Editing a minibinder against a Thermotogae protein

The target is a dinitrogenase iron-molybdenum cofactor biosynthesis domain-containing protein from Thermotogae.

Target sequence: MMKIAFGTKDGVHLNDEHFGHSELYVVYEYDGENFKKVEEIKNPYAETHMHAKVEEILEFLGHCKVWVGLSMGKGSMIKLDKLGYKPIIVESETVEDAMEELRFILAGEVEE

Starting binder sequence: RRKKMTKEEKKEKIIKYMFNYVRRFIEKLEEDDDDDDDEDNEEIAKLFLRYLESLLKLLIKLQ

Modelled complex:
């Protein structure tokens, strides 16, 4: 079972800027078939920074190995990958549609 | 009642996602990104190609 963090505006719609500018991160557990929402985390840097850096986001999303958004900085994606995280850019505008896309992207990578 | 996809529907979605990822990859490479290191384009290309490879392998399994 893996934890997946979605960068959102409002818990339903994915943030359309860089992942670090999300207002609310929503965390789901995925077992290869079902998604279960387990957490919502308000971005502690939303009001104080133009964008949070990977290191700052890791303070509250370090337990989520998959990070999903519409956009991420190139350096951030590379850094996450090197740290063992899976940064995924999707085309879906909502968390629900993004979950359907993730079923295909993650098909071979779900641990039992 | 659970929603199930046919083999043909799965193939169509995989192909769509592959095209979307190619488009996103091209957009990421074309960004005028003075704030990120320019050598990052090679590393980001490897990352996107790895995801495309995963989708392609899934498509091949459905053949």
């Amino acid at each position: 079972m893996m934890k997946i963090a979605f960068g959102t505006k409002d818990g339903v719609h994915l943030n359309d800027e860089h992942f670090g500018h999300s207002e609310l991160y929503v965390v789901y557990e995925y077992d290869g078939e079902n998604f279960k929402k387990v957490e919502e985390i308000k971005n502690p840097y939303a009001e104080t920074h133009m964008h949070a850096k990977v290191e700052e986001i890791l303070e509250f999303l370090g337990h989520c190995k998959v990070w999903v958004g519409l956009s991420m900085g190139k350096g951030s994606m590379i850094k996450l990958d090197k740290l063992g995280y899976k940064p995924i850019i999707v085309e879906s505008e909502t968390v629900e549609d993004a979950m359907e896309e993730l079923r295909f992207i993650l098909a071979g990578e779900v641990e039992e | 009642r659970r929603k199930k996809m046919t083999k043909e529907e799965k193939k169509e979605k995989i192909i769509k996602y592959m095209f979307n990822y190619v488009r996103r990859f091209i957009e990421k490479l074309e960004e005028d990104d003075d704030d990120d290191d320019d050598e990052d384009n090679e590393e980001i290309a490897k990352l996107f190609l790895r995801y495309l490879e995963s989708l392609l392998k899934l498509l091949i399994k459905l053949q």

All structures and binding effects described here are predicted by computation rather than measured at the bench.

The first candidate carries L47Y, in the binder's second helix, and is predicted to be affinity-neutral. Leucine rests against target M77 and D81. Tyrosine keeps M77, trades D81 for P87, and hydrogen-bonds to the target backbone at P87 and I88. New hydrogen bonds must displace water, which may explain the lack of gain. The starting design stays.

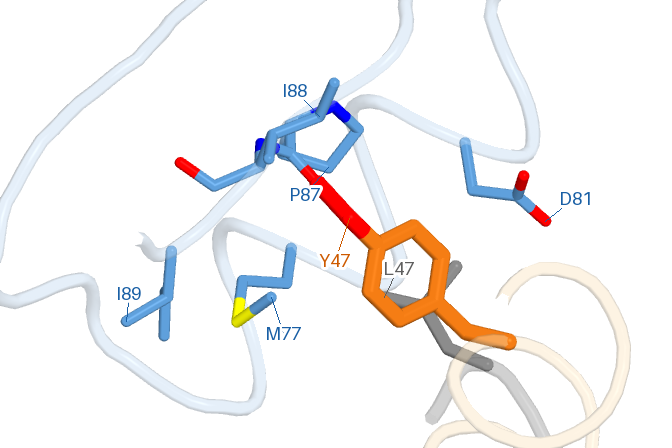
Binder edit L47Y, with the old side chain gray, the new one orange, and target M77, D81, P87, I88 and I89 blue. Here and below, any dashes link polar atoms that lie close in one sampled model; the discussion ignores those that don't recur across predictions.

With M5F, in the binder's opening loop, modelled binding matches the best design so far. Methionine lies against target F104, whereas phenylalanine only grazes E100, and binder L47 gains contact with target P87. The edit is not kept.

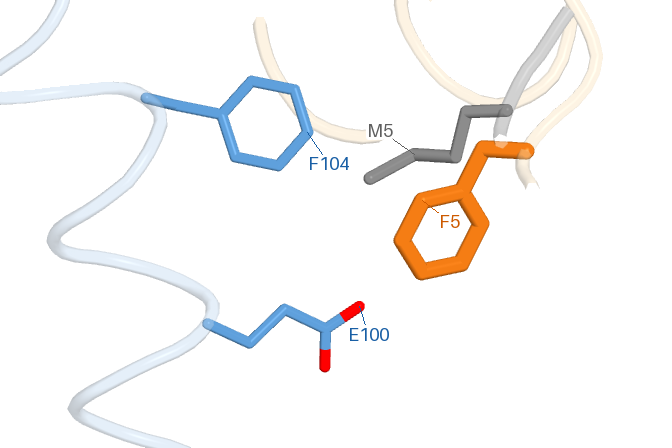
M5F with target E100 and F104.

After I14E, Y17T and K28Y in the first helix and Y51G in the second, the binder is expected to hold on far more loosely. Binder I14 and Y17 originally cover target F104, while K28 and Y51 hydrogen-bond to the target backbone. Losing that cover and bonding is a plausible cause, but the candidate cannot be placed reliably, and no edit can be singled out.

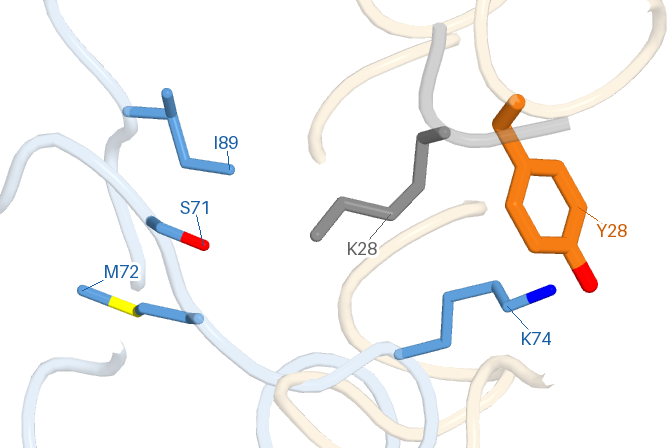
K28Y, laid onto the earlier design's pose, with target S71, M72, K74 and I89.

N20K, in the first helix, moves predicted binding essentially nowhere. Lysine keeps asparagine's contact with target E91 and adds a salt bridge, while binder K10 loses target F104. Surface salt bridges often bring little, since water already stabilizes both charges. The starting design remains the best so far.

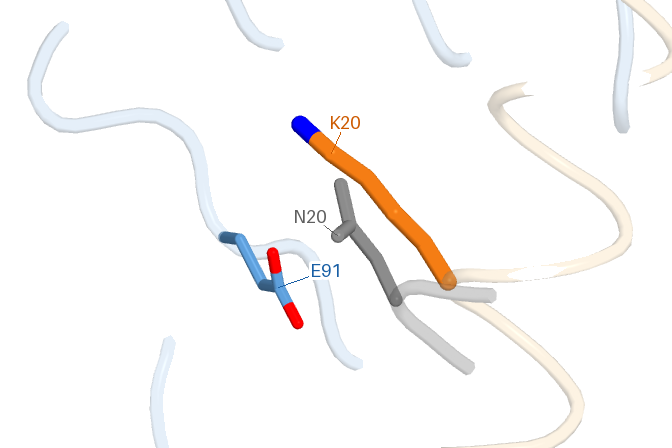
N20K with target E91.

Combining R24L, D36M, I44F and R50A, across both helices and their connecting loop, is computed to be affinity-neutral. Binder F44 touches target K74, M77 and I78 as isoleucine does, and binder M36 settles against K74 and I78. Positions 24 and 50 lose their salt bridges to target E91 and D81. Gains and losses may cancel, and nothing carries forward.

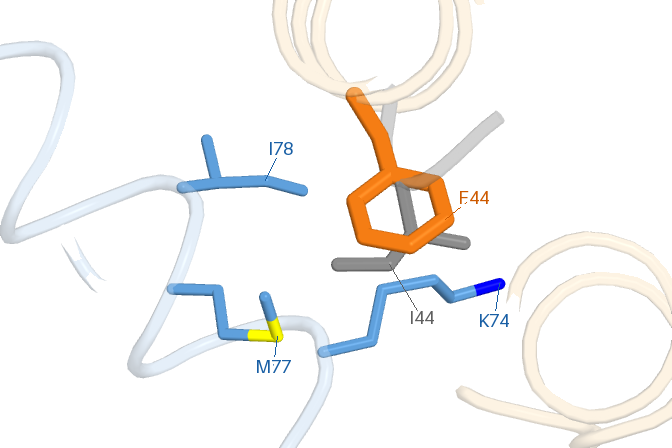
I44F with target K74, M77 and I78.

With M5I in the opening loop and K10Y, R24K and K28E in the first helix, the binder is predicted to underperform the best design so far. The original residues reach target F104, I89, E91 and K74, and binder K28 donates a hydrogen bond to the backbone of target M72. Glutamate cannot do that, but without a trustworthy structure the cause remains open.

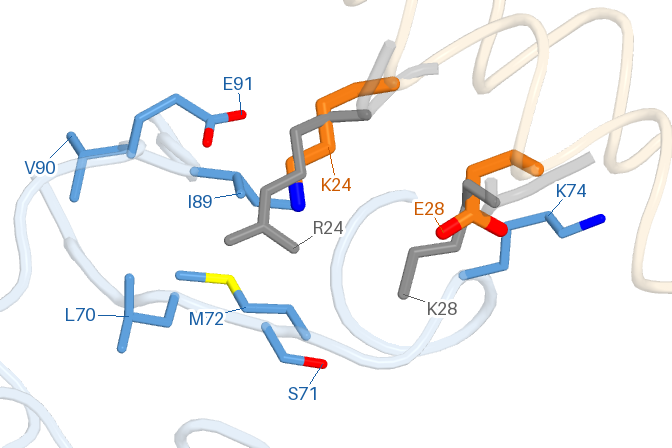
R24K and K28E with target M72, K74, I89 and E91.

After R2K in the opening loop and N20D, R23K and K28I in the first helix, the modelled grip is about as tight as before. Salt bridges to target E33 and E91 disappear. Binder I28 gives up the bond to target M72 but lies against K74 and M77, bonding to K74 through its own backbone. Lysine thus seems replaceable here, though these edits are not kept.

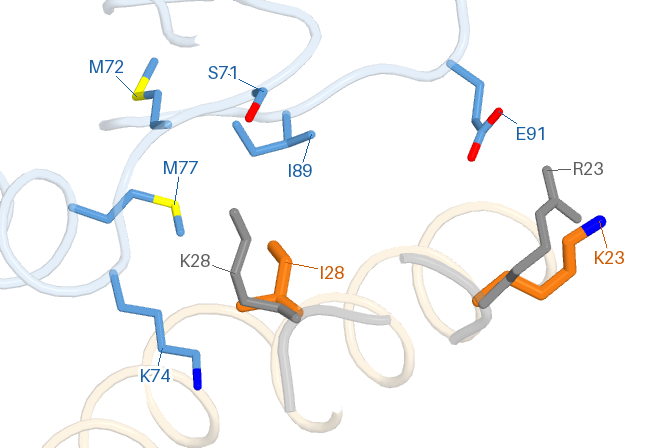
K28I and R23K with target M72, K74, M77 and E91.

N20F pushes predicted binding upward. Where asparagine meets only target E91, phenylalanine extends from the first helix across I89, V90 and E91. Binder K16 gains a salt bridge to E91 as R23 and R24 lose theirs. The ring probably helps by covering a nonpolar stretch of strand that neither lysine nor aspartate engages. This becomes the best design so far.

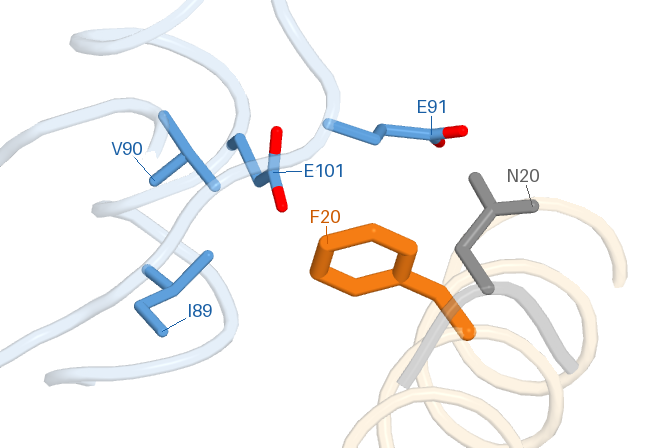
N20F with target I89, V90, E91 and E101.

Added to that design, the helix edits K28Y, I44E, R50K and K61N are predicted to be strongly affinity-reducing. Binder I44 sits against target K74 and M77, and burying a charge beside methionine could be costly. Binder K28's bond to target M72 is also at risk. Both are inferences, since no dependable complex emerges.

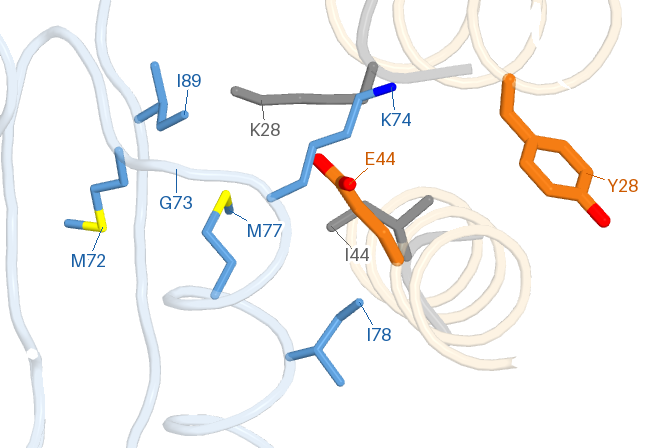
I44E and K28Y with target M72, K74, M77 and I78.

With R2I, in the opening loop, the binder is expected to perform like the best design so far. Isoleucine keeps the contact with target R103 and removes a pairing of positive charges. That repulsion apparently costs little, and the edit is set aside.

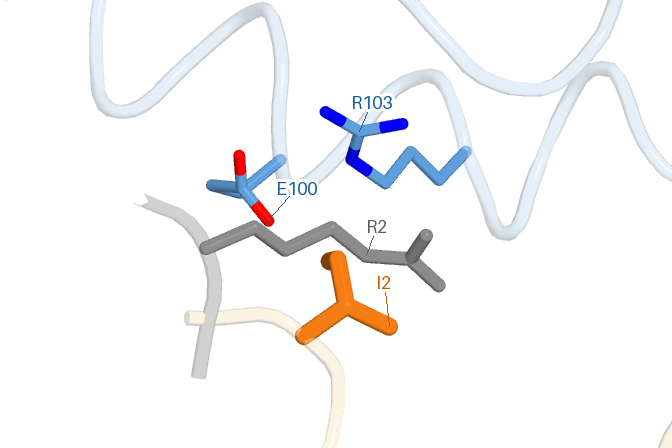
R2I, with the old binder laid onto the new pose, beside target E100 and R103.

After Y21N and K28G in the first helix and I44A and F48I in the second, the computed hold is far looser. Binder Y21 and K28 bond to the target backbone, while I44 and F48 cover target M77. Shrinking them all may leave the interface underfilled, though the new arrangement is too uncertain to tell.

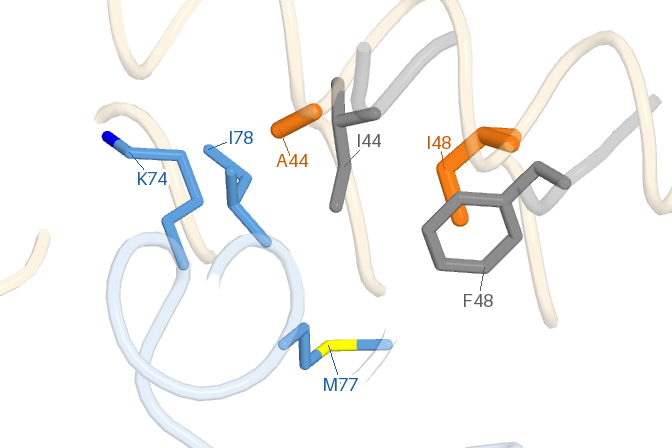
I44A and F48I with target K74, M77 and I78.

Together, K10L, R24L, E31V and I44K push predicted binding sharply downward. Beforehand, binder K10 touches target F104, while R24 and loop residue E31 only skim the surface. Lysine at 44 would bring a positive charge toward target K74 and M77, making it a suspect, but there is no reliable structure to check. Only N20F carries forward.

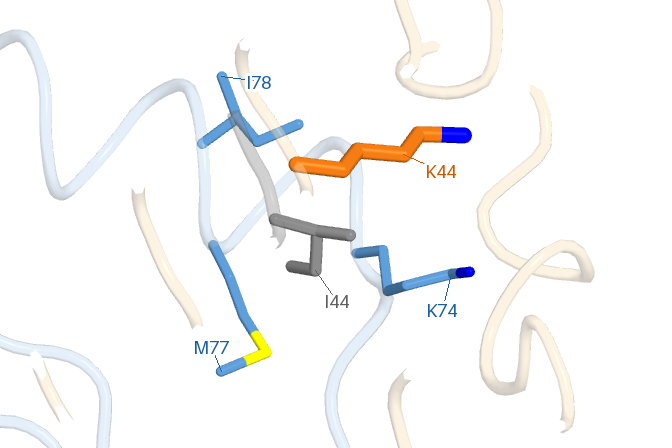
I44K with target K74, M77 and I78.

R1S and R2I in the opening loop, with L47I and K61R in the second helix, are predicted to be affinity-enhancing. Binder I2 reaches target F104 as well as R103, I47 keeps target M77 and D81 but leaves P87, and binder Y51 gains target I105. Binder S1 and R61 make little or no contact. R2I alone is neutral, so the gain seems to need at least one companion edit. All four are kept.

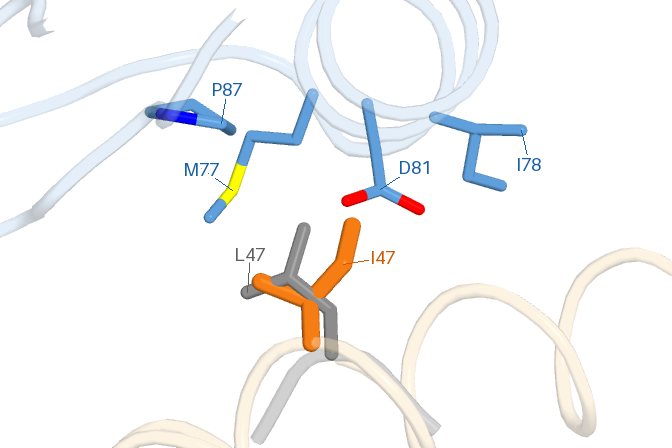
L47I with target M77, I78, D81 and P87.

With Y21Q, in the first helix, the modelled binder outperforms the best design so far and replaces it. Glutamine preserves the hydrogen bond to the backbone of target I89 but gives up I105. Binder K28 and Y51 gain contact with target K74 and P87, respectively, and S54 bonds to the backbone of target G108. A slimmer side chain may let the helices settle more snugly.

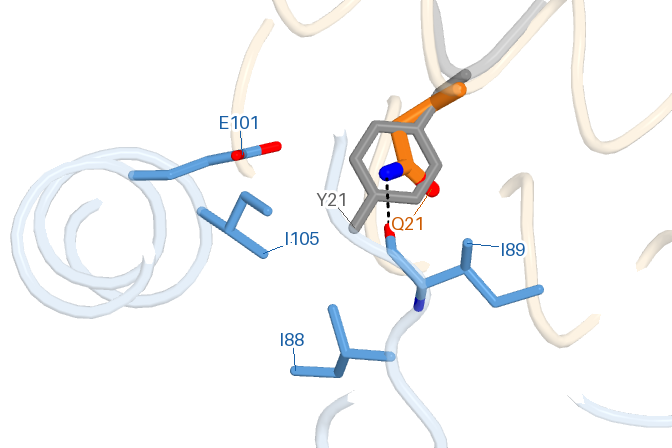
Y21Q with target I88, I89, E101 and I105.

After K4D in the opening loop and Y51I, K57R and I60K in the second helix, the binder is expected to hold on more tightly. Binder I51 loses tyrosine's hydrogen bond to target P87 but retains I88 and I105. Binder R57 and R61 now bond to the target backbone at G108 and V110, while positions 4 and 60 make no lasting contact. The credit cannot be divided, and all four carry forward.

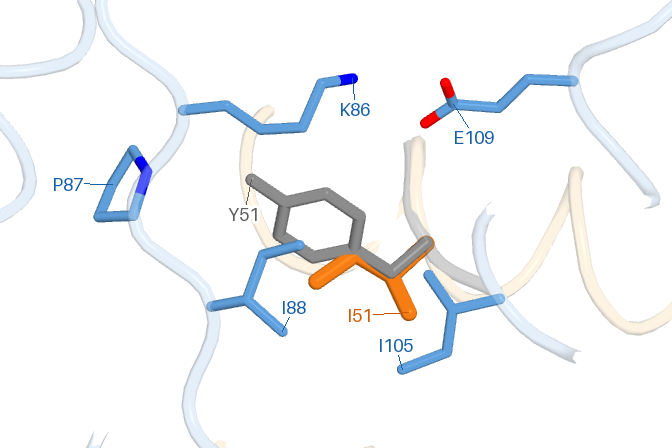
Y51I with target P87, I88 and I105.

L55D, in the second helix, drives predicted binding steeply downward. Leucine nestles against target F104 and I105, whereas aspartate finds no stable partner, and binder K3 also loses its salt bridge to target E33. A short, charged side chain probably cannot replace leucine on this greasy patch. The edit is dropped.

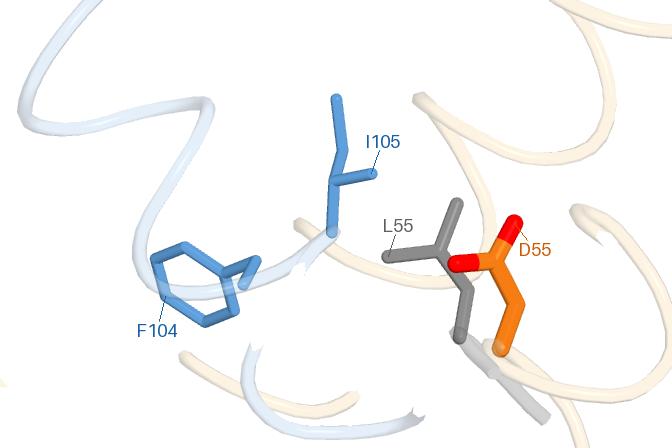
L55D with target F104 and I105.

The best design overall carries R1S, R2I, K4D, N20F, Y21Q, L47I, Y51I, K57R, I60K and K61R. It is predicted to bind far better than the start, with a confidently modelled interface.

Final binder sequence: SIKDMTKEEKKEKIIKYMFFQVRRFIEKLEEDDDDDDDEDNEEIAKIFLRILESLLRLLKRLQ

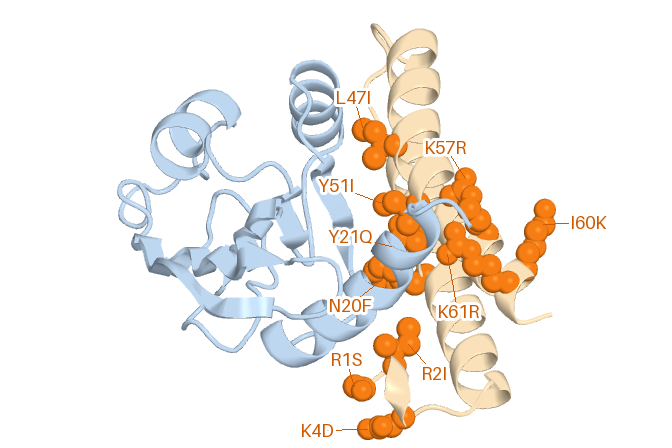
The whole final complex, with the target pale blue, the binder pale orange, and side chains that differ from the start as orange spheres.

The predictions favor a binder that covers the target's nonpolar patches. Binder I14, Y17, L55 and L58 gather around target F104, with the clearest evidence for leucine at 55. Binder I44, I47 and F48 cover target M77, an aromatic ring at 20 spans target I89 to E91, and isoleucine at 51 meets target I88 and I105. Around these, they favor hydrogen-bond donors that reach the target backbone, especially glutamine at 21, with less direct support for S54, R57 and R61.

The predictions disfavor aspartate at 55 and, on evidence from combined edits only, a charged or tiny residue at 44 or the loss of several large interface side chains at once. Adding a salt bridge or relieving a repulsion at the edge does little alone for predicted affinity.